Side-chain substitutions in a nanobody against an HTH gntR-type domain-containing protein

The starting design is a nanobody whose CDR3 lies across helices of its target, an HTH gntR-type domain-containing protein, while CDR1, CDR2 and part of the framework meet neighboring loops. All structures and effects on binding here come from computation, and none from experiment.

Target sequence: MSPELDRTRPVWRQVAAVIADRIADGSYPVGSRVPSVVELSTEFGIAASTAQKALTHLKTEGLVRAEVGLGSFVAERPGKPTDAGA

Starting nanobody: EVQLVESGGGLVQAGGSLRLSCAASGFTISNYVTYWYRQAPGKEREWVAAIRPDGRTRYADSVKGRFTISRDNSKNTVYLQMNSLKPEDTAVYYCNVAIQEGIFSINYYWGQGTQVTVSS

Numbering runs sequentially along each chain and follows no antibody scheme. Substitutions are always in the nanobody, and each variant is built on and compared with the current lead, initially the starting design.

1. In CDR3, N96 hydrogen-bonds to target R77, and F104 nestles among the target's helical residues R13, A16, A17, A20, H57, L58 and E61. What does N96->D + F104->M do to predicted affinity? It reduces it sharply, and the variant cannot be placed reliably. Flexible methionine may fill the site less well than a ring, though either substitution could be responsible.

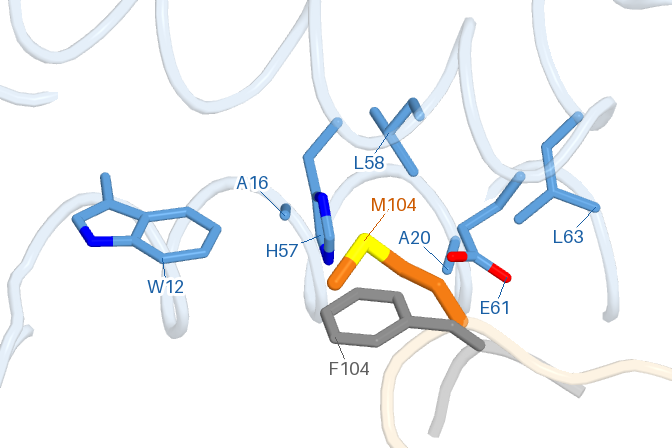
F104->M near target A16, H57 and L58, with the old side chain gray, the new one orange and target residues blue. In every panel, a dashed line is a polar contact in that particular model; the text goes by what most predictions agree on, which may be fewer bonds.

2. CDR3's A98 has no lasting target contact, while Y108 rests against target R77 and P78. Is it true that A98->E + Y108->F would impair predicted recognition? Yes, severely, and the binding geometry becomes uncertain. The missing hydroxyl may matter, or glutamate may be hard to accommodate.

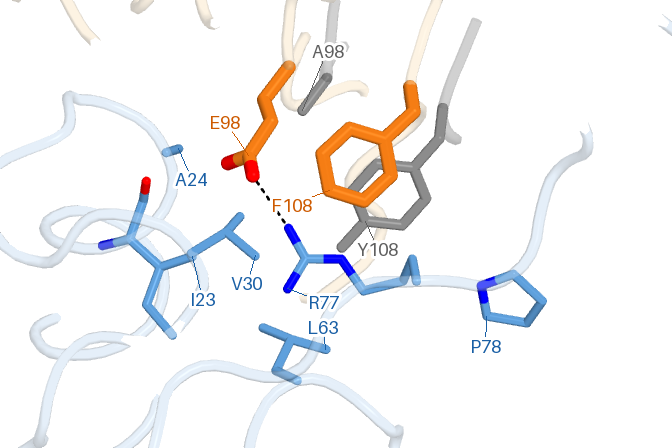
A98->E + Y108->F near target A24, R77 and P78.

3. N96 again gives up its amide beside target R77, and F104 its ring among the target helices. Which direction does predicted binding move with N96->Y + F104->M? Steeply downward, with no dependable placement. F104->M is shared with the first variant, which casts suspicion on it, but both also remove the asparagine.

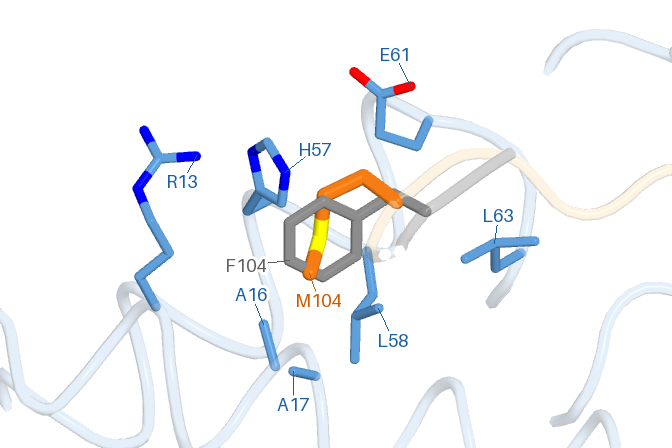
F104->M near target A16, H57 and L58.

4. CDR2's R52 lies along target D25 and G26, hydrogen-bonding to the D25 backbone and to S27, while CDR3's I103 touches target A17. Would one anticipate weaker binding from R52->K + I103->M? Yes, weaker binding is predicted. M103 still meets A17 and nanobody Y35 gains contact with G26, but K52 only leans on D25. Lysine keeps the charge without arginine's broad array of hydrogen-bond donors, which may explain the loss.

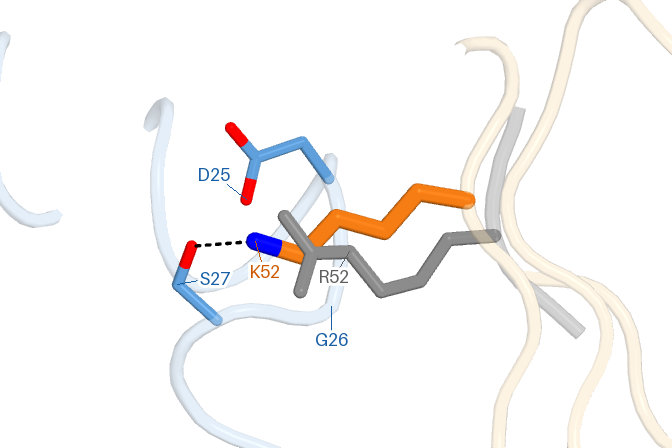
R52->K near target D25, G26 and S27.

5. CDR3's Q100 hydrogen-bonds to target D21 and lies against A24, while N96 bonds to target R77. Would N96->D + Q100->M help or hurt the modelled interaction? It would hurt greatly, leaving no trustworthy arrangement. Methionine cannot replace the bond to D21, and an acid offered to R77 is apparently not enough to compensate, if it helps at all.

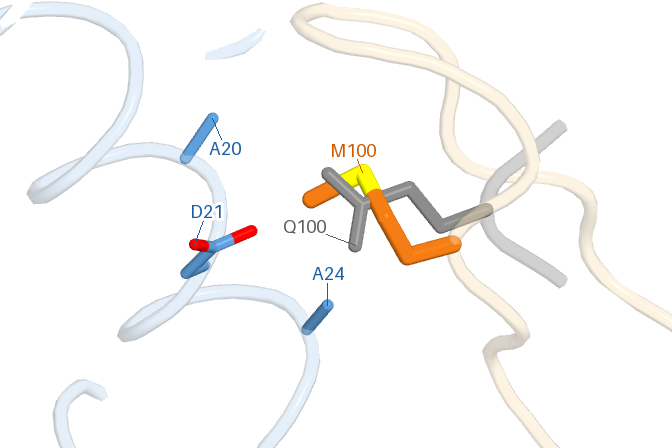
Q100->M near target A20, D21 and A24.

6. CDR1's Y35 presses against target R77, and CDR2's P53 only grazes target D25. How would Y35->V + P53->R change the interaction? It is predicted to weaken it, and the docking is doubtful. Valine offers R77 neither reach nor a polar partner, though the bulky new arginine could also interfere.

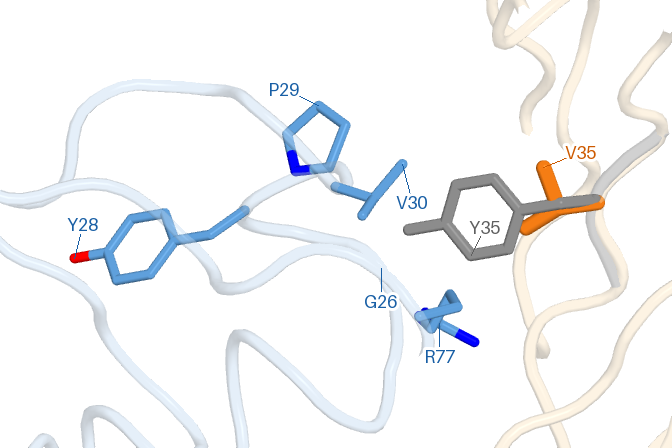
Y35->V near target G26 and R77, with the variant superimposed on the earlier design's pose.

7. CDR1's N31 makes no regular target contact, and P53 just brushes target D25. What does N31->S + P53->S do to predicted affinity? It raises it, and this variant becomes the current lead. Neither serine holds a steady contact, so the contacts at these positions do not explain the gain.

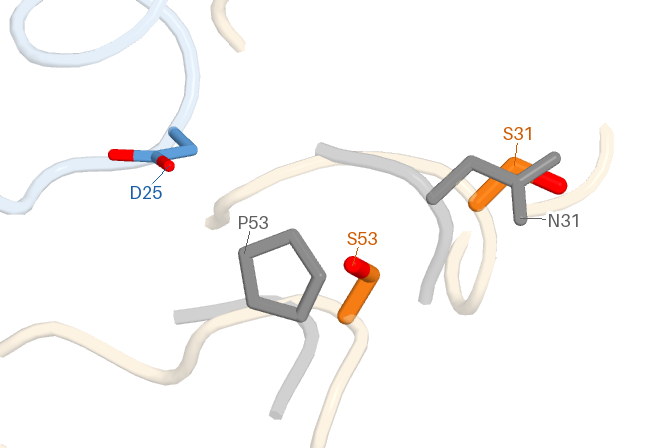
N31->S + P53->S near target D25.

8. In the current lead, A98 skims target A24 and R77, while Y108 touches target P78 and R77 and now hydrogen-bonds to the latter. Is it true that A98->K + Y108->N would impair predicted recognition? Yes, greatly, and no convincing complex emerges. Asparagine lacks the ring's surface, and lysine may crowd or repel R77.

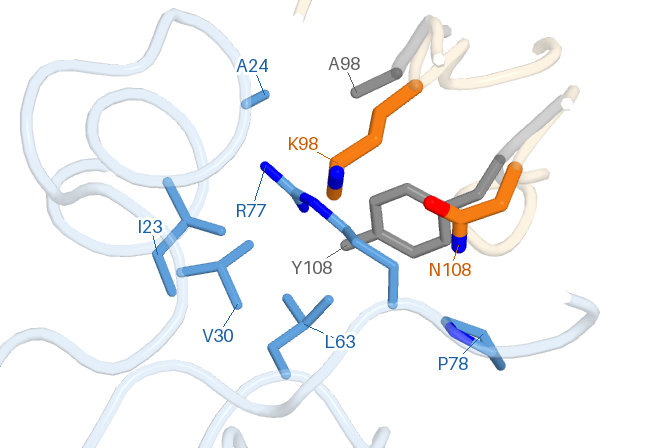
A98->K + Y108->N near target A24, R77 and P78, with the variant overlaid on the earlier design's pose.

9. CDR2's R58 now has only glancing contact with target G26, S27 and P29, as does N96 with target R77. Which direction does predicted binding move with R58->S + N96->H? Far downward, and the placement is unsure. Such faint contacts explain little, although histidine may be too bulky beside R77.

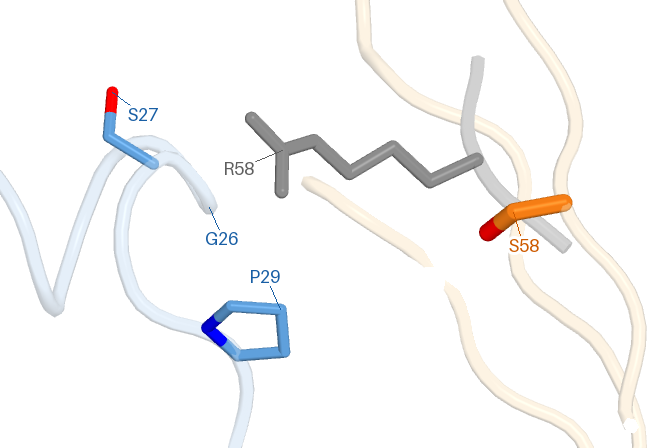
R58->S near target G26, S27 and P29.

10. Y35 now hydrogen-bonds to target R77 as well as touching it, and F104 remains among the target helices. Would one anticipate weaker binding from Y35->F + F104->V? Yes, much weaker binding is predicted, with an unresolved orientation. Position 35 loses its hydroxyl, and valine is probably too short to span the helical site.

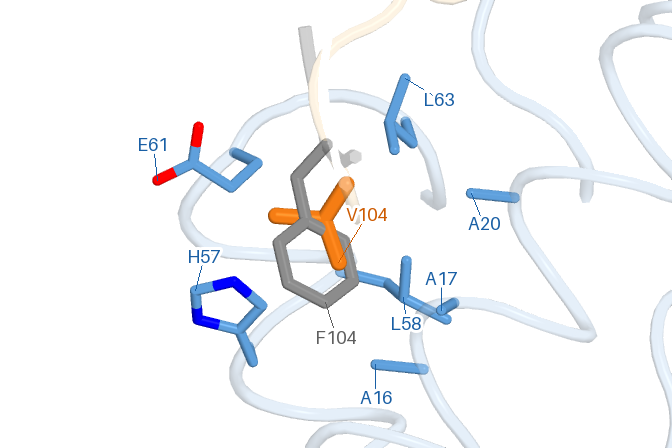
F104->V near target A16, A20, H57 and L58.

11. Near F104's site around target A16 and H57, CDR3's I106 covers the target's nonpolar I23, A24 and L63. Would F104->W + I106->V help or hurt the modelled interaction? It would hurt badly, and the fit cannot be pinned down. Both stay hydrophobic, but tryptophan may overfill one site or valine underfill the other.

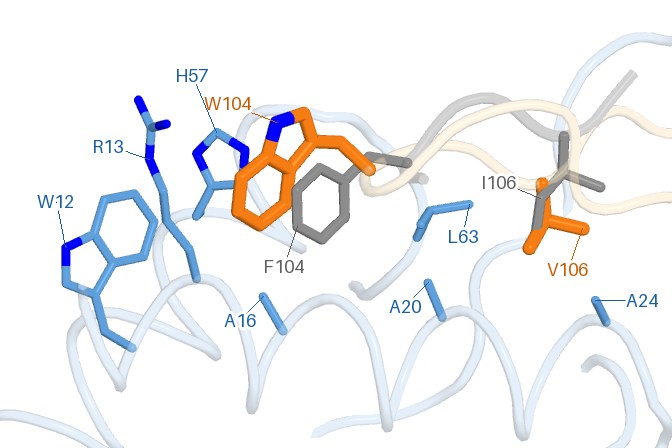
F104->W + I106->V near target A16, A24, H57 and L63.

12. I103 sits against target A17, and Y108 meets target R77 and P78. How would I103->H + Y108->F change the interaction? It is predicted to weaken it markedly, without a credible binding mode. Phenylalanine cannot keep the hydrogen bond to R77, and polar histidine may suit alanine's methyl group poorly.

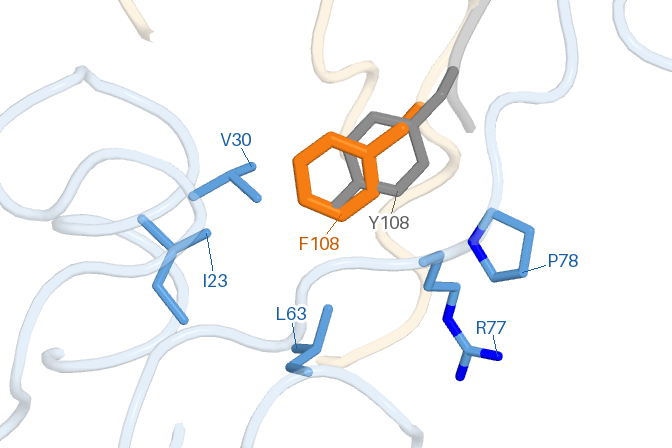
Y108->F near target R77 and P78.

13. The same positions are involved here, I103 at target A17 and Y108 at target R77 and P78. What does I103->Y + Y108->Q do to predicted affinity? It reduces it heavily, and the position of the nanobody is uncertain. Glutamine can hydrogen-bond but has no flat ring to lay against P78, while tyrosine may be oversized at 103.

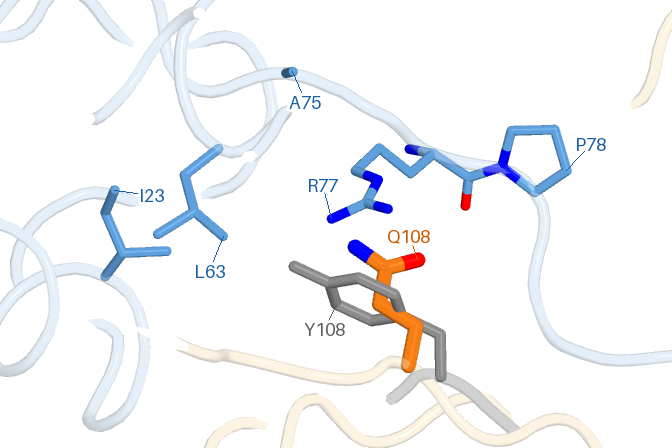
Y108->Q near target L63, R77 and P78.

14. Y35 touches and hydrogen-bonds to target R77, and I103 contacts target A17. Is it true that Y35->D + I103->V would impair predicted recognition? No, recognition is predicted to improve, and this variant becomes the current lead. D35 forms a salt bridge with R77, and V103 keeps the A17 contact. Hydrogen bonds also appear from nanobody R45 to the target G79 backbone, R52 to the target D25 backbone and N96 to R77, while nanobody W110 loses contact with R77. Charge pairing is a plausible cause, though the valine's share cannot be separated.

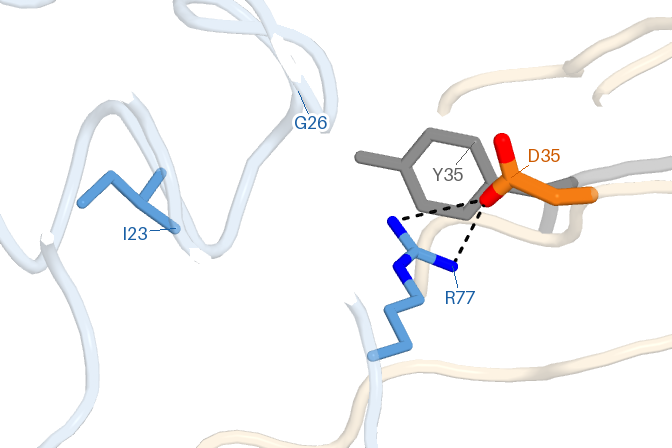
Y35->D near target I23, G26 and R77.

15. R52 hydrogen-bonds to the target D25 backbone and S27, and F104 occupies the target's helical site. Which direction does predicted binding move with R52->S + F104->N? Sharply downward, with no reliable docking. Serine probably cannot reach arginine's partners, and asparagine puts a small polar group where a ring met hydrophobic surface.

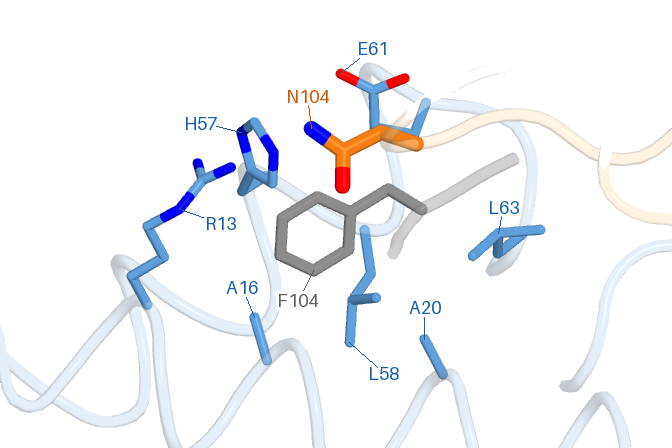
F104->N near target A16, H57 and L58, with the variant superimposed on the earlier design's pose.

16. R58 rests on target P29, and F104 is flanked by target residues including A16, L58 and E61. Would one anticipate weaker binding from R58->F + F104->Y? Yes, far weaker binding is predicted, and the geometry is in doubt. The helical site may lack room for even a hydroxyl, unless replacing R58 accounts for the drop.

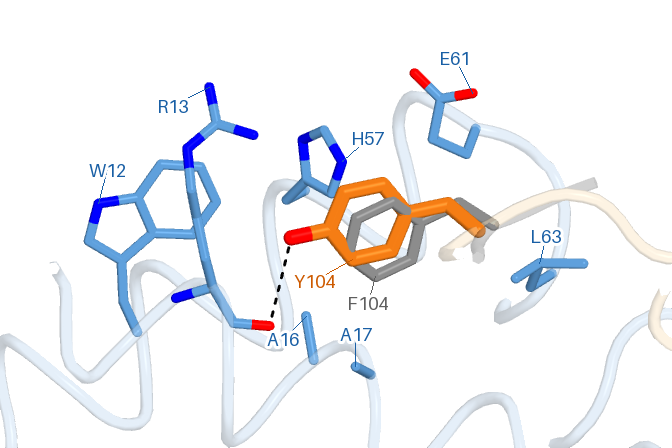
F104->Y near target A16, H57 and E61.

17. R52 bonds to the target D25 backbone and S27, and N96 bonds to target R77. Would R52->G + N96->T help or hurt the modelled interaction? It would hurt greatly. G52 scarcely meets D25 and G26, and T96 only brushes R77, although nanobody V33 gains contact with G26. Losing hydrogen bonds at both sites is the likely reason.

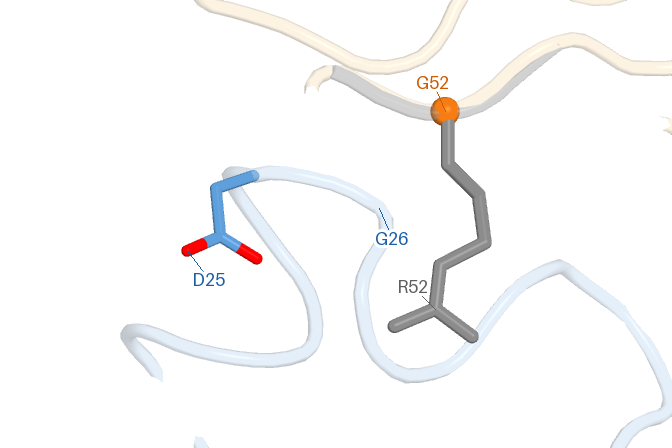
R52->G near target D25 and G26, with the old nanobody overlaid on the new pose.

18. Q100 bonds to target D21 and touches A24, while Y108 lies against target R77 and P78. How would Q100->F + Y108->D change the interaction? It is predicted to weaken it severely, with no settled arrangement. Phenylalanine cannot hydrogen-bond to D21, and aspartate, though opposite in charge to R77, probably cannot replace the ring's packing.

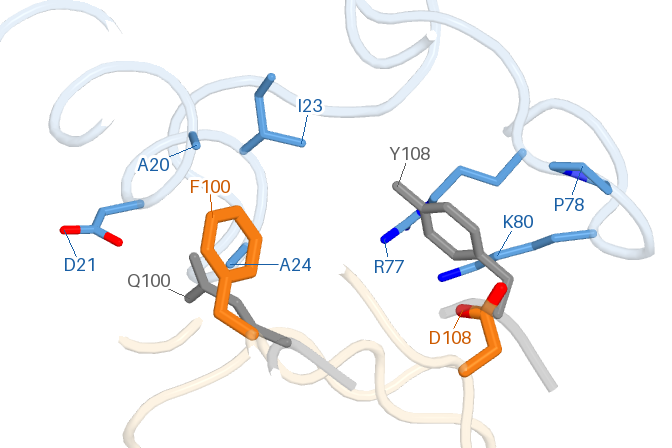
Q100->F + Y108->D near target D21, A24, R77 and P78.

The best design overall is variant 14, which carries N31->S + Y35->D + P53->S + I103->V. Its predicted binding is far better than that of the starting design, and its modelled interface is moderately confident.

Final nanobody: EVQLVESGGGLVQAGGSLRLSCAASGFTISSYVTDWYRQAPGKEREWVAAIRSDGRTRYADSVKGRFTISRDNSKNTVYLQMNSLKPEDTAVYYCNVAIQEGVFSINYYWGQGTQVTVSS

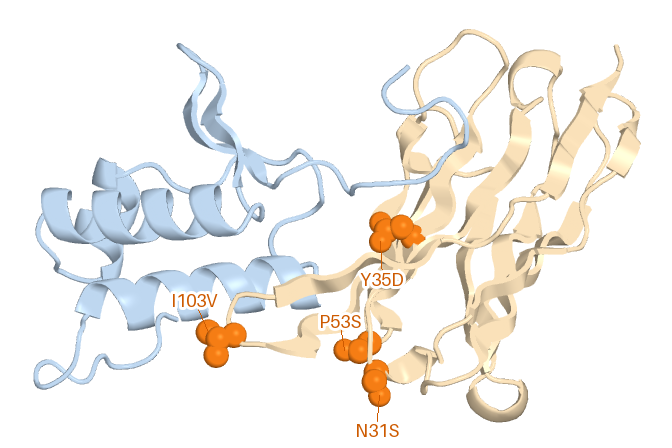
The whole final complex, with the target pale blue, the nanobody pale orange and side chains that differ from the start as orange spheres.

On this target's helices, the predictions favor closely fitted hydrophobic side chains: nanobody F104 between the A16 and H57 regions, I106 over target I23, A24 and L63, and a compact valine at 103 against target A17. Polar partners are favored alongside, with nanobody Q100 bonding to target D21 and R52 to the target D25 backbone and S27, while R58 rests on target P29.

Around target R77, the predictions favor an aspartate at nanobody position 35, an asparagine at 96 and a tyrosine at 108 that also covers target P78. Framework residues R45, Y94, W110 and Q112 extend the interface along the target loop through P81. Serines at 31 and 53 are favored together, for no evident reason.

The predictions argue against replacing nanobody F104, Y108, N96 or R52, even with close relatives, against hydrophobic residues at 35 or 100, and against charges at 98 or rings at 103. Every substitution came paired with another, so each of these preferences remains an inference.